# Side-chain replacements in a minibinder against a tetratricopeptide repeat protein

Target, a tetratricopeptide repeat protein from Bacillota: MELFSKKKNEEVAIDELTLQIKAKLDELAEKGSQLEEEEQYEEAIQVWKEALSLIPEPQQFYSETMWFLAAIGDIYFQKRQYEKAHECFDKARGNLSGEGYGNPFVMLRLGECCLEIGDEKNATEYLLRAYMFEGKEIFEPDEDGNDDGKKYFDYLRTHVENIE

Starting binder, 69 residues: KTKEEFTKIFASMFGFKNKNTKIGRDLLENDPKDILYYDVEYDDEEDKELLKEFKENYKKLMKKLFGEQ

The two are predicted to dock like this:
Amino acid sequence: MELFSKKKNEEVAIDELTLQIKAKLDELAEKGSQLEEEEQYEEAIQVWKEALSLIPEPQQFYSETMWFLAAIGDIYFQKRQYEKAHECFDKARGNLSGEGYGNPFVMLRLGECCLEIGDEKNATEYLLRAYMFEGKEIFEPDEDGNDDGKKYFDYLRTHVENIE
Amino acid sequence: KTKEEFTKIFASMFGFKNKNTKIGRDLLENDPKDILYYDVEYDDEEDKELLKEFKENYKKLMKKLFGEQ
Repeated sequence: MELFSKKKNEEVAIDELTLQIKAKLDELAEKGSQLEEEEQYEEAIQVWKEALSLIPEPQQFYSETMWFLAAIGDIYFQKRQYEKAHECFDKARGNLSGEGYGNPFVMLRLGECCLEIGDEKNATEYLLRAYMFEGKEIFEPDEDGNDDGKKYFDYLRTHVENIE
Repeated sequence: KTKEEFTKIFASMFGFKNKNTKIGRDLLENDPKDILYYDVEYDDEEDKELLKEFKENYKKLMKKLFGEQ
């Protein structure tokens, strides 16, 4: 009974706590996304920072942490605040003992940030990772026709052999 | 970069993306050639589908980079 109850209680308590926090995080994620769509960028960042503050320590043990870091980082990236974006995406990279290494968007943005701040070694590695998983398509213009990705794909092609 | 270096990077990314699966962990913990070139079998259907995906995407990548099939 004691061993069975302890195991079941830990799973139920973790699930209940996770479900409560997950529900609030989902609410805050949606709220921030709506603010971002309305171009209220500072408000979106603050909502997503509030969400991060609700994640139990150690925060890197939760996949939700990577999502909020990437969301905040992408606003900083779009505003060309590359050092702040880099901090967000570098933390996202290390989340869950390296979950960000398997996320092509995190790799793309981190590589772009690294290039803009002058860290060419890491820029090349992260851009290559994004390319190897998604191909050149990840660098192509977004839905708004923004072709900023071309600069980074051209950089990758000149620094790694066998790229197109 | 050599074919082996590209293989290790690709396997690492695939493993990290799928780290909650047996195949994902195997790719992070083992030489990817052991999974690419041997008849590795998995019981879980998700692992079986991911193994197929890994091998298919690897072949496409290597063909794109080196002209191999």

The site on the target comprised the stretch from G98 to G102, a helical face running from K121 to F133, and H159 with the loop from V160 to E164. Every structure and binding effect described here was predicted by computation, not measured.

## 1. L65Y and G67D

The first mutant changed binder L65, in helix 4, and G67, in a loop. Neither had assignable contacts, because the starting binder could not be placed reliably on the target. The mutant ranked worse and was dropped. Its placement was also uncertain, leaving the result unexplained.

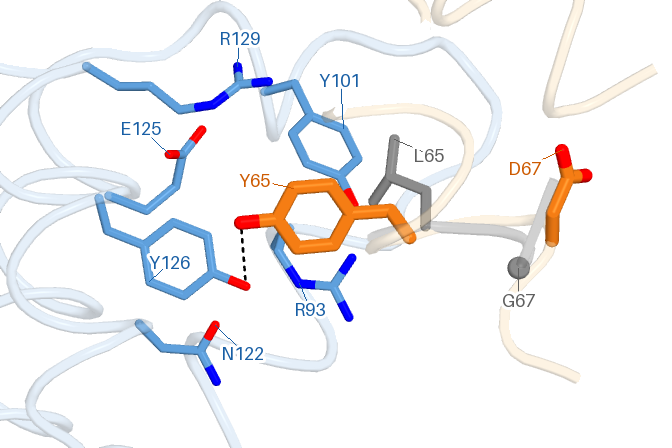
L65Y and G67D near target Y101, E125, Y126 and R129, with the old binder laid onto the new pose (old side chains gray, new ones orange, target residues blue). Each close-up shows one of several predicted models, with close polar atoms joined by dashes; the discussion ignores those that don't recur across predictions.

## 2. S12Y

Tyrosine replaced binder S12, a small helix 1 residue with no defined contacts. This mutant came out behind the starting design, which was kept. No dependable binding position emerged to suggest why.

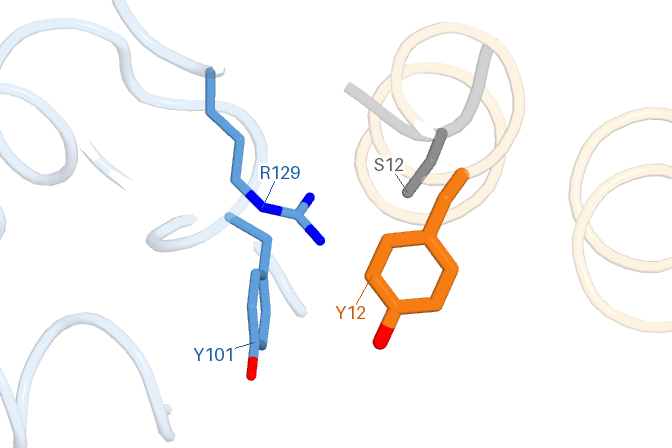
S12Y with target Y101 and R129.

## 3. M13V

Binder M13, also in helix 1 and without defined contacts, became valine. The mutant was predicted to bind far more tightly and became the best design so far. The binder now had a well-defined position, with V13 against target M132 and F133. A compact, branched side chain probably fitted this hydrophobic patch better than the long methionine.

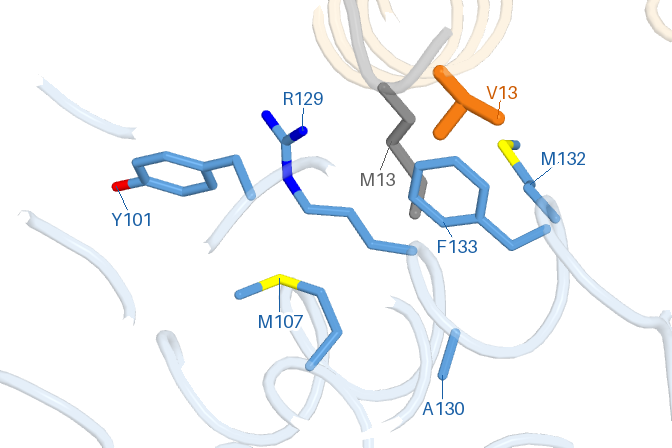
M13V with target Y101, R129, M132 and F133.

## 4. I9T

Threonine replaced binder I9, which lay in helix 1 against target E125, L128, R129 and M132. The mutant ranked worse and was set aside. T9 hydrogen-bonded to E125 and still touched M132, but no longer L128 or R129. Binder K1 left target T124 for L128 and a salt bridge with E125. The new polar bonds apparently did not repay the lost nonpolar packing.

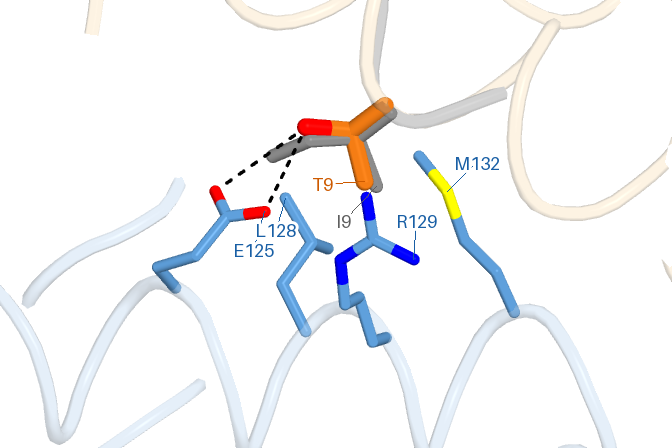
I9T with target E125, L128, R129 and M132.

## 5. F16N

Binder F16, whose ring extended from helix 1 to target Y101, G102 and F133, became asparagine. Predicted binding was far weaker, so F16 stayed. The binder could no longer be placed with confidence. A small amide was probably a poor substitute for a ring among aromatic neighbors.

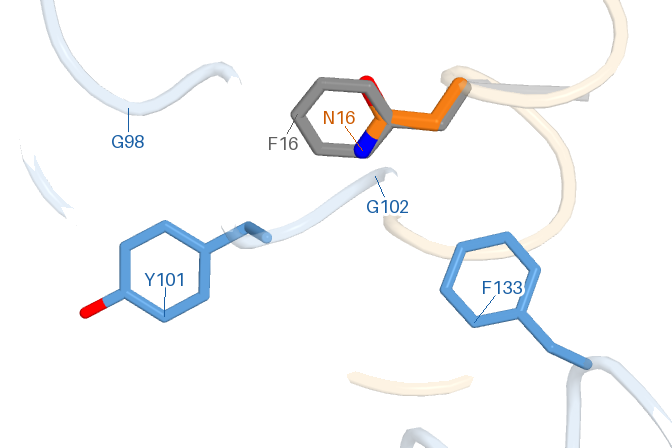
F16N laid onto the earlier design's pose, with target G98, Y101, G102 and F133.

## 6. I9A

Alanine replaced binder I9, trimming the side chain that met target E125, L128, R129 and M132. The mutant came out far behind and was discarded. It had no settled position, suggesting that a methyl group was too small to anchor this part of the helix.

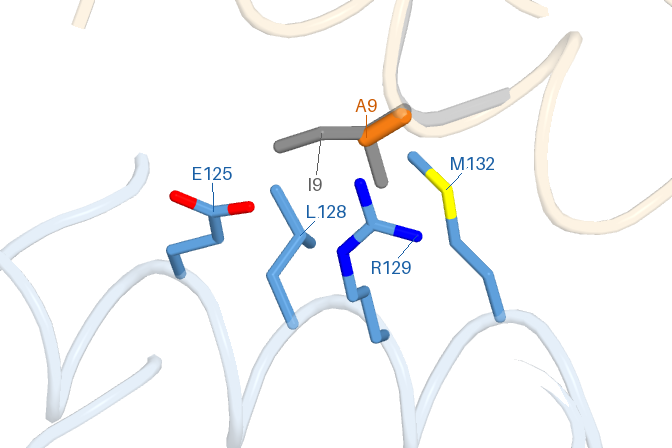
I9A laid onto the earlier design's pose, with target E125, L128, R129 and M132.

## 7. F16L

Leucine took the place of binder F16 beside target Y101, G102 and F133. This mutant ranked far worse and was not kept. Its docking was uncertain, and hydrophobic character alone seemed insufficient here.

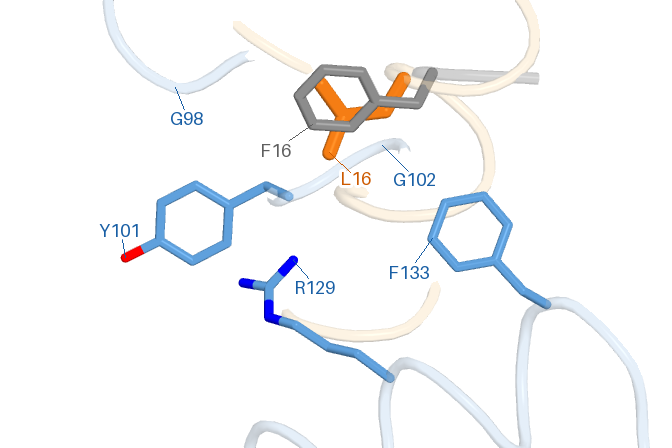
F16L with target Y101, G102, R129 and F133.

## 8. S12E and L65H

Binder S12, hydrogen-bonded to target R129, became glutamate, while binder L65, which only grazed target E161 and N162, became histidine. The pair ranked better, and both replacements were carried forward. E12 formed a salt bridge with R129, and H65 hydrogen-bonded to the E161 backbone and rested against N162. Binder K8 also came near the like-charged R129. The charge pair, the backbone bond or both could have supplied the gain, since neither replacement was made alone.

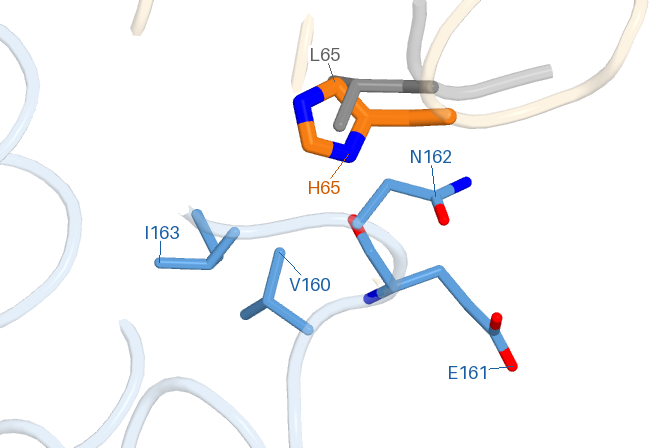
L65H with target V160, E161, N162 and I163.

## 9. F10V

Binder F10, a helix 1 residue touching target M132, became valine. The mutant was predicted to bind more weakly, and F10 was retained. V10 still reached M132, but binder I9 lost that contact and binder F6 lost target V160. The larger ring may have supported its neighbors' packing.

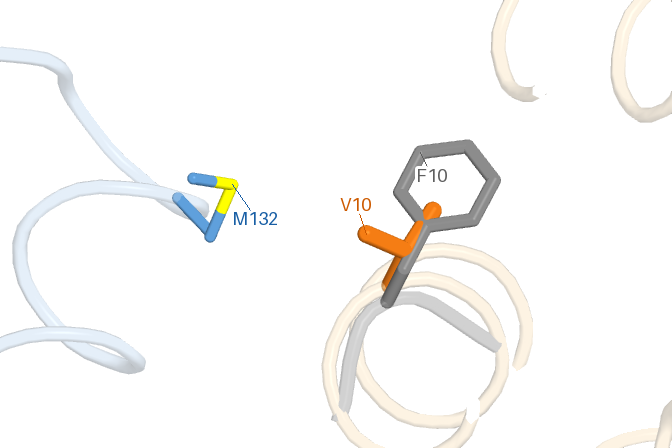
F10V with target M132.

## 10. E12D

Aspartate replaced binder E12, the salt-bridge partner of target R129. The ranking was essentially unchanged, and the best design so far kept E12. D12 made the same salt bridge, suggesting that either length of acidic side chain could reach the flexible arginine.

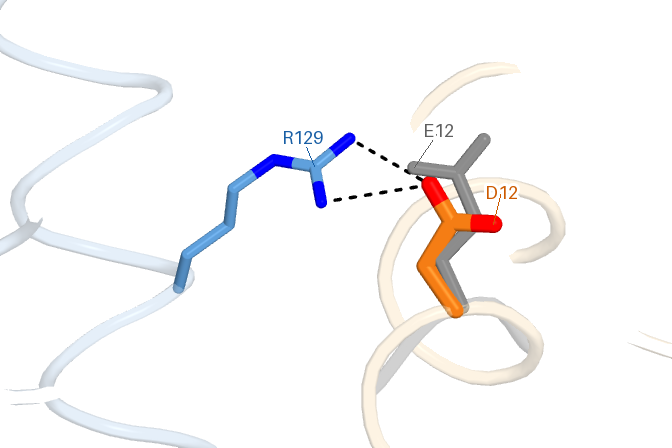
E12D with target R129.

## 11. F16V

Binder F16, in contact with target Y101, G102 and F133, was changed to valine. The prediction put this mutant far behind, and it was dropped. No reliable binding arrangement remained. Valine presumably could not cover the surface that the flat ring had spanned.

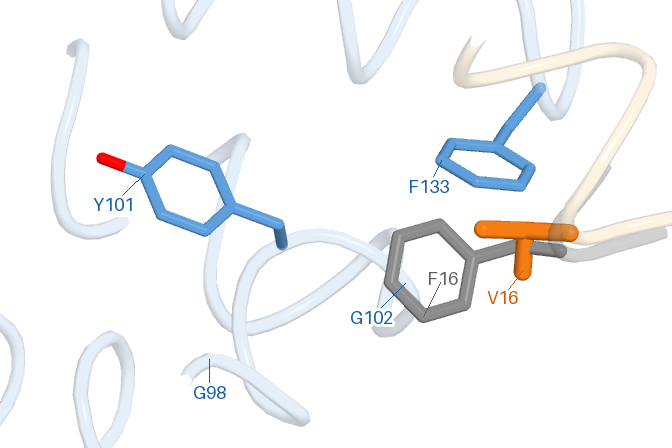
F16V with target G98, Y101, G102 and F133.

## 12. I9Q

Glutamine replaced binder I9, which at this stage touched target E125, R129 and M132. The mutant ranked far worse, so I9 remained. The binder's position became uncertain. Glutamine had ample length, but probably lacked the nonpolar, branched shape that suited the site.

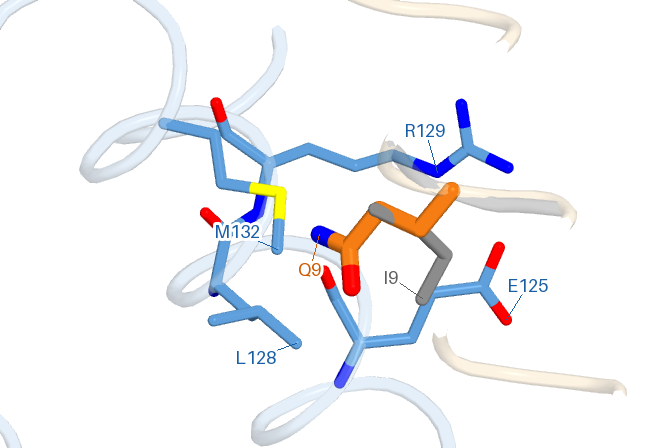
I9Q laid onto the earlier design's pose, with target E125, L128, R129 and M132.

## 13. I9D and E12Q

Binder I9, against target E125, R129 and M132, became aspartate, and binder E12, paired with R129, became glutamine. Binding was predicted to be far weaker, and neither replacement was kept. Contacts could not be assigned reliably. Lost packing, an acid near target E125 and removal of the charge facing R129 were all plausible causes, but could not be separated.

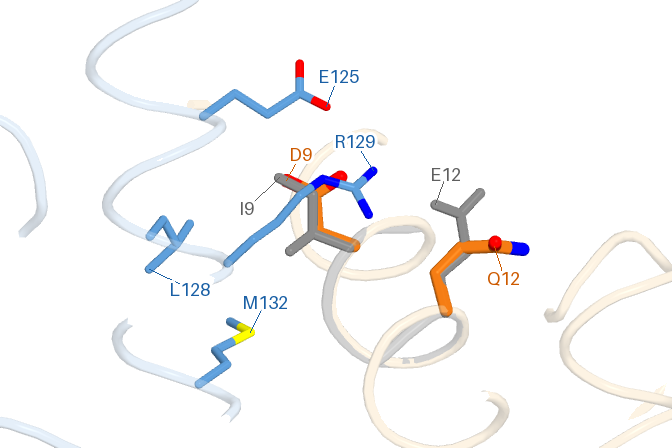
I9D and E12Q laid onto the earlier design's pose, with target E125, L128, R129 and M132.

## 14. H65R

Arginine replaced binder H65, which bonded to the backbone of target E161 and touched N162. The mutant came out far behind and was rejected. R65 merely brushed target V160 to I163. Binder K1 also lost target T124, and binder K17 lost its hydrogen bond to the target F133 backbone. The long, charged arginine apparently could not reproduce histidine's fit against the loop.

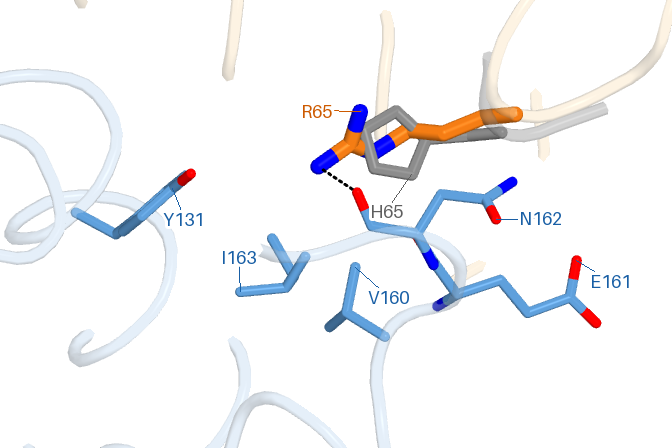
H65R with target Y131, V160, E161, N162 and I163.

## 15. F10Q

Binder F10, next to target M132, became glutamine. This mutant ranked far worse, leaving F10 in place. Unlike the valine mutant, it had no well-defined position, which suggested a need for nonpolar surface beside the methionine.

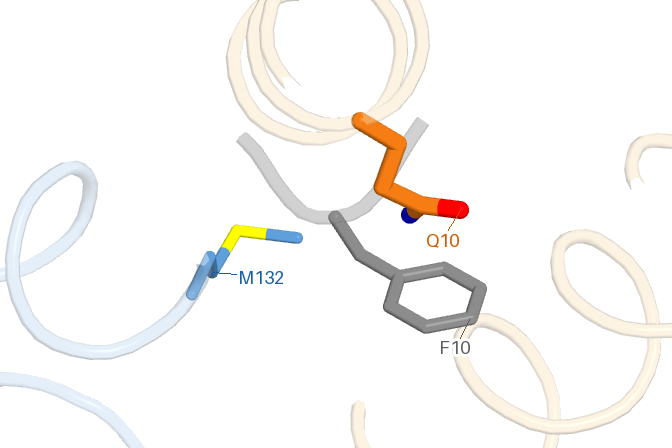
F10Q with target M132.

## 16. F16L

Leucine again replaced binder F16, against target Y101, G102 and F133, this time in the design carrying E12 and H65. Predicted binding was again far weaker, and F16 was kept. Here the binder stayed docked and L16 touched the same residues, although binder H65 lost contact with target N162. Leucine probably reached these neighbors without matching the ring's broad aromatic packing.

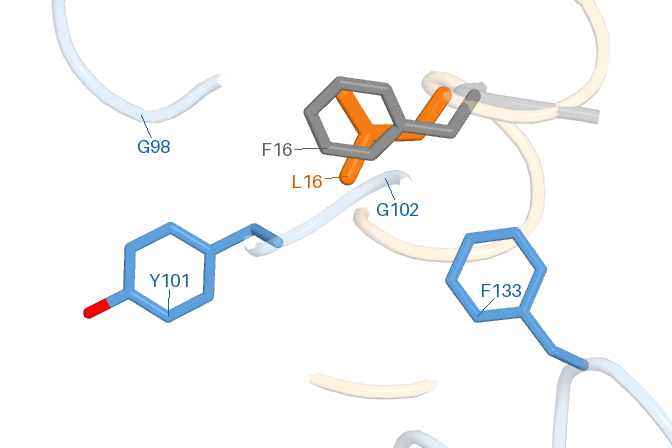
F16L with target G98, Y101, G102 and F133.

## 17. K1M

Methionine replaced binder K1, which touched target T124 from the N-terminal loop. The mutant came out ahead and became the best design so far. M1 lay against target L128, binder E5 gained a salt bridge with target K121, and binder H65 met target I163. Binder K17 lost its bond to the target F133 backbone. Methionine plausibly suited the nonpolar L128, though the shifts elsewhere may have contributed.

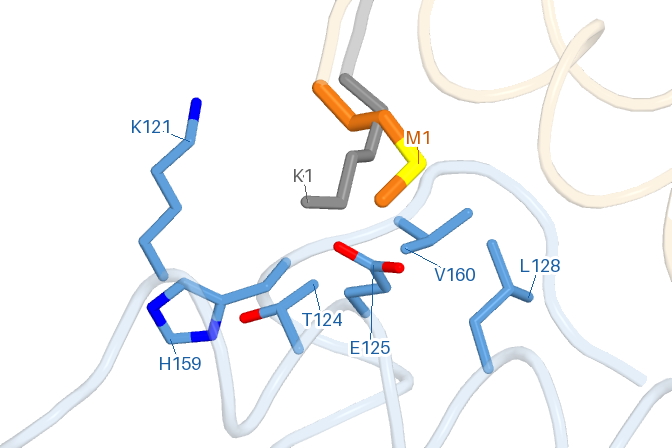
K1M with target K121, T124, E125 and L128.

## The final design and the target's preferences

The best design overall carried K1M, S12E, M13V and L65H, and ranked far better than the start, with a confidently predicted interface.

Final sequence: MTKEEFTKIFAEVFGFKNKNTKIGRDLLENDPKDILYYDVEYDDEEDKELLKEFKENYKKLMKKHFGEQ

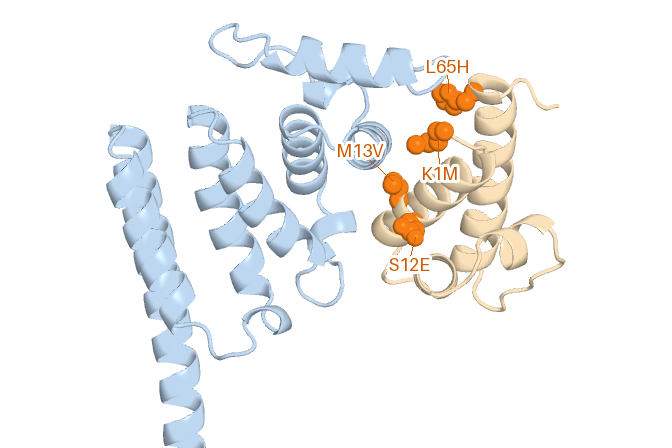
The final complex, with the target pale blue, the binder pale orange and side chains that differ from the start as orange spheres.

The predictions favored a hydrophobic face on binder helix 1, where F6, I9, F10 and V13 together covered target L128, M132 and F133. The preferred side chains were a bulky, branched aliphatic one at position 9, an aromatic ring at 10 and a compact valine at 13. At 16, only phenylalanine served well against target Y101, G102 and F133 among the residues tried.

Around this core, the predictions favored methionine at binder position 1 near target L128, an acid of either length at 12 opposite target R129, and histidine at 65 beside the target E161 backbone. They argued against small or polar residues at 9 and 10, loss of the ring at 16, methionine at 13 and arginine at 65.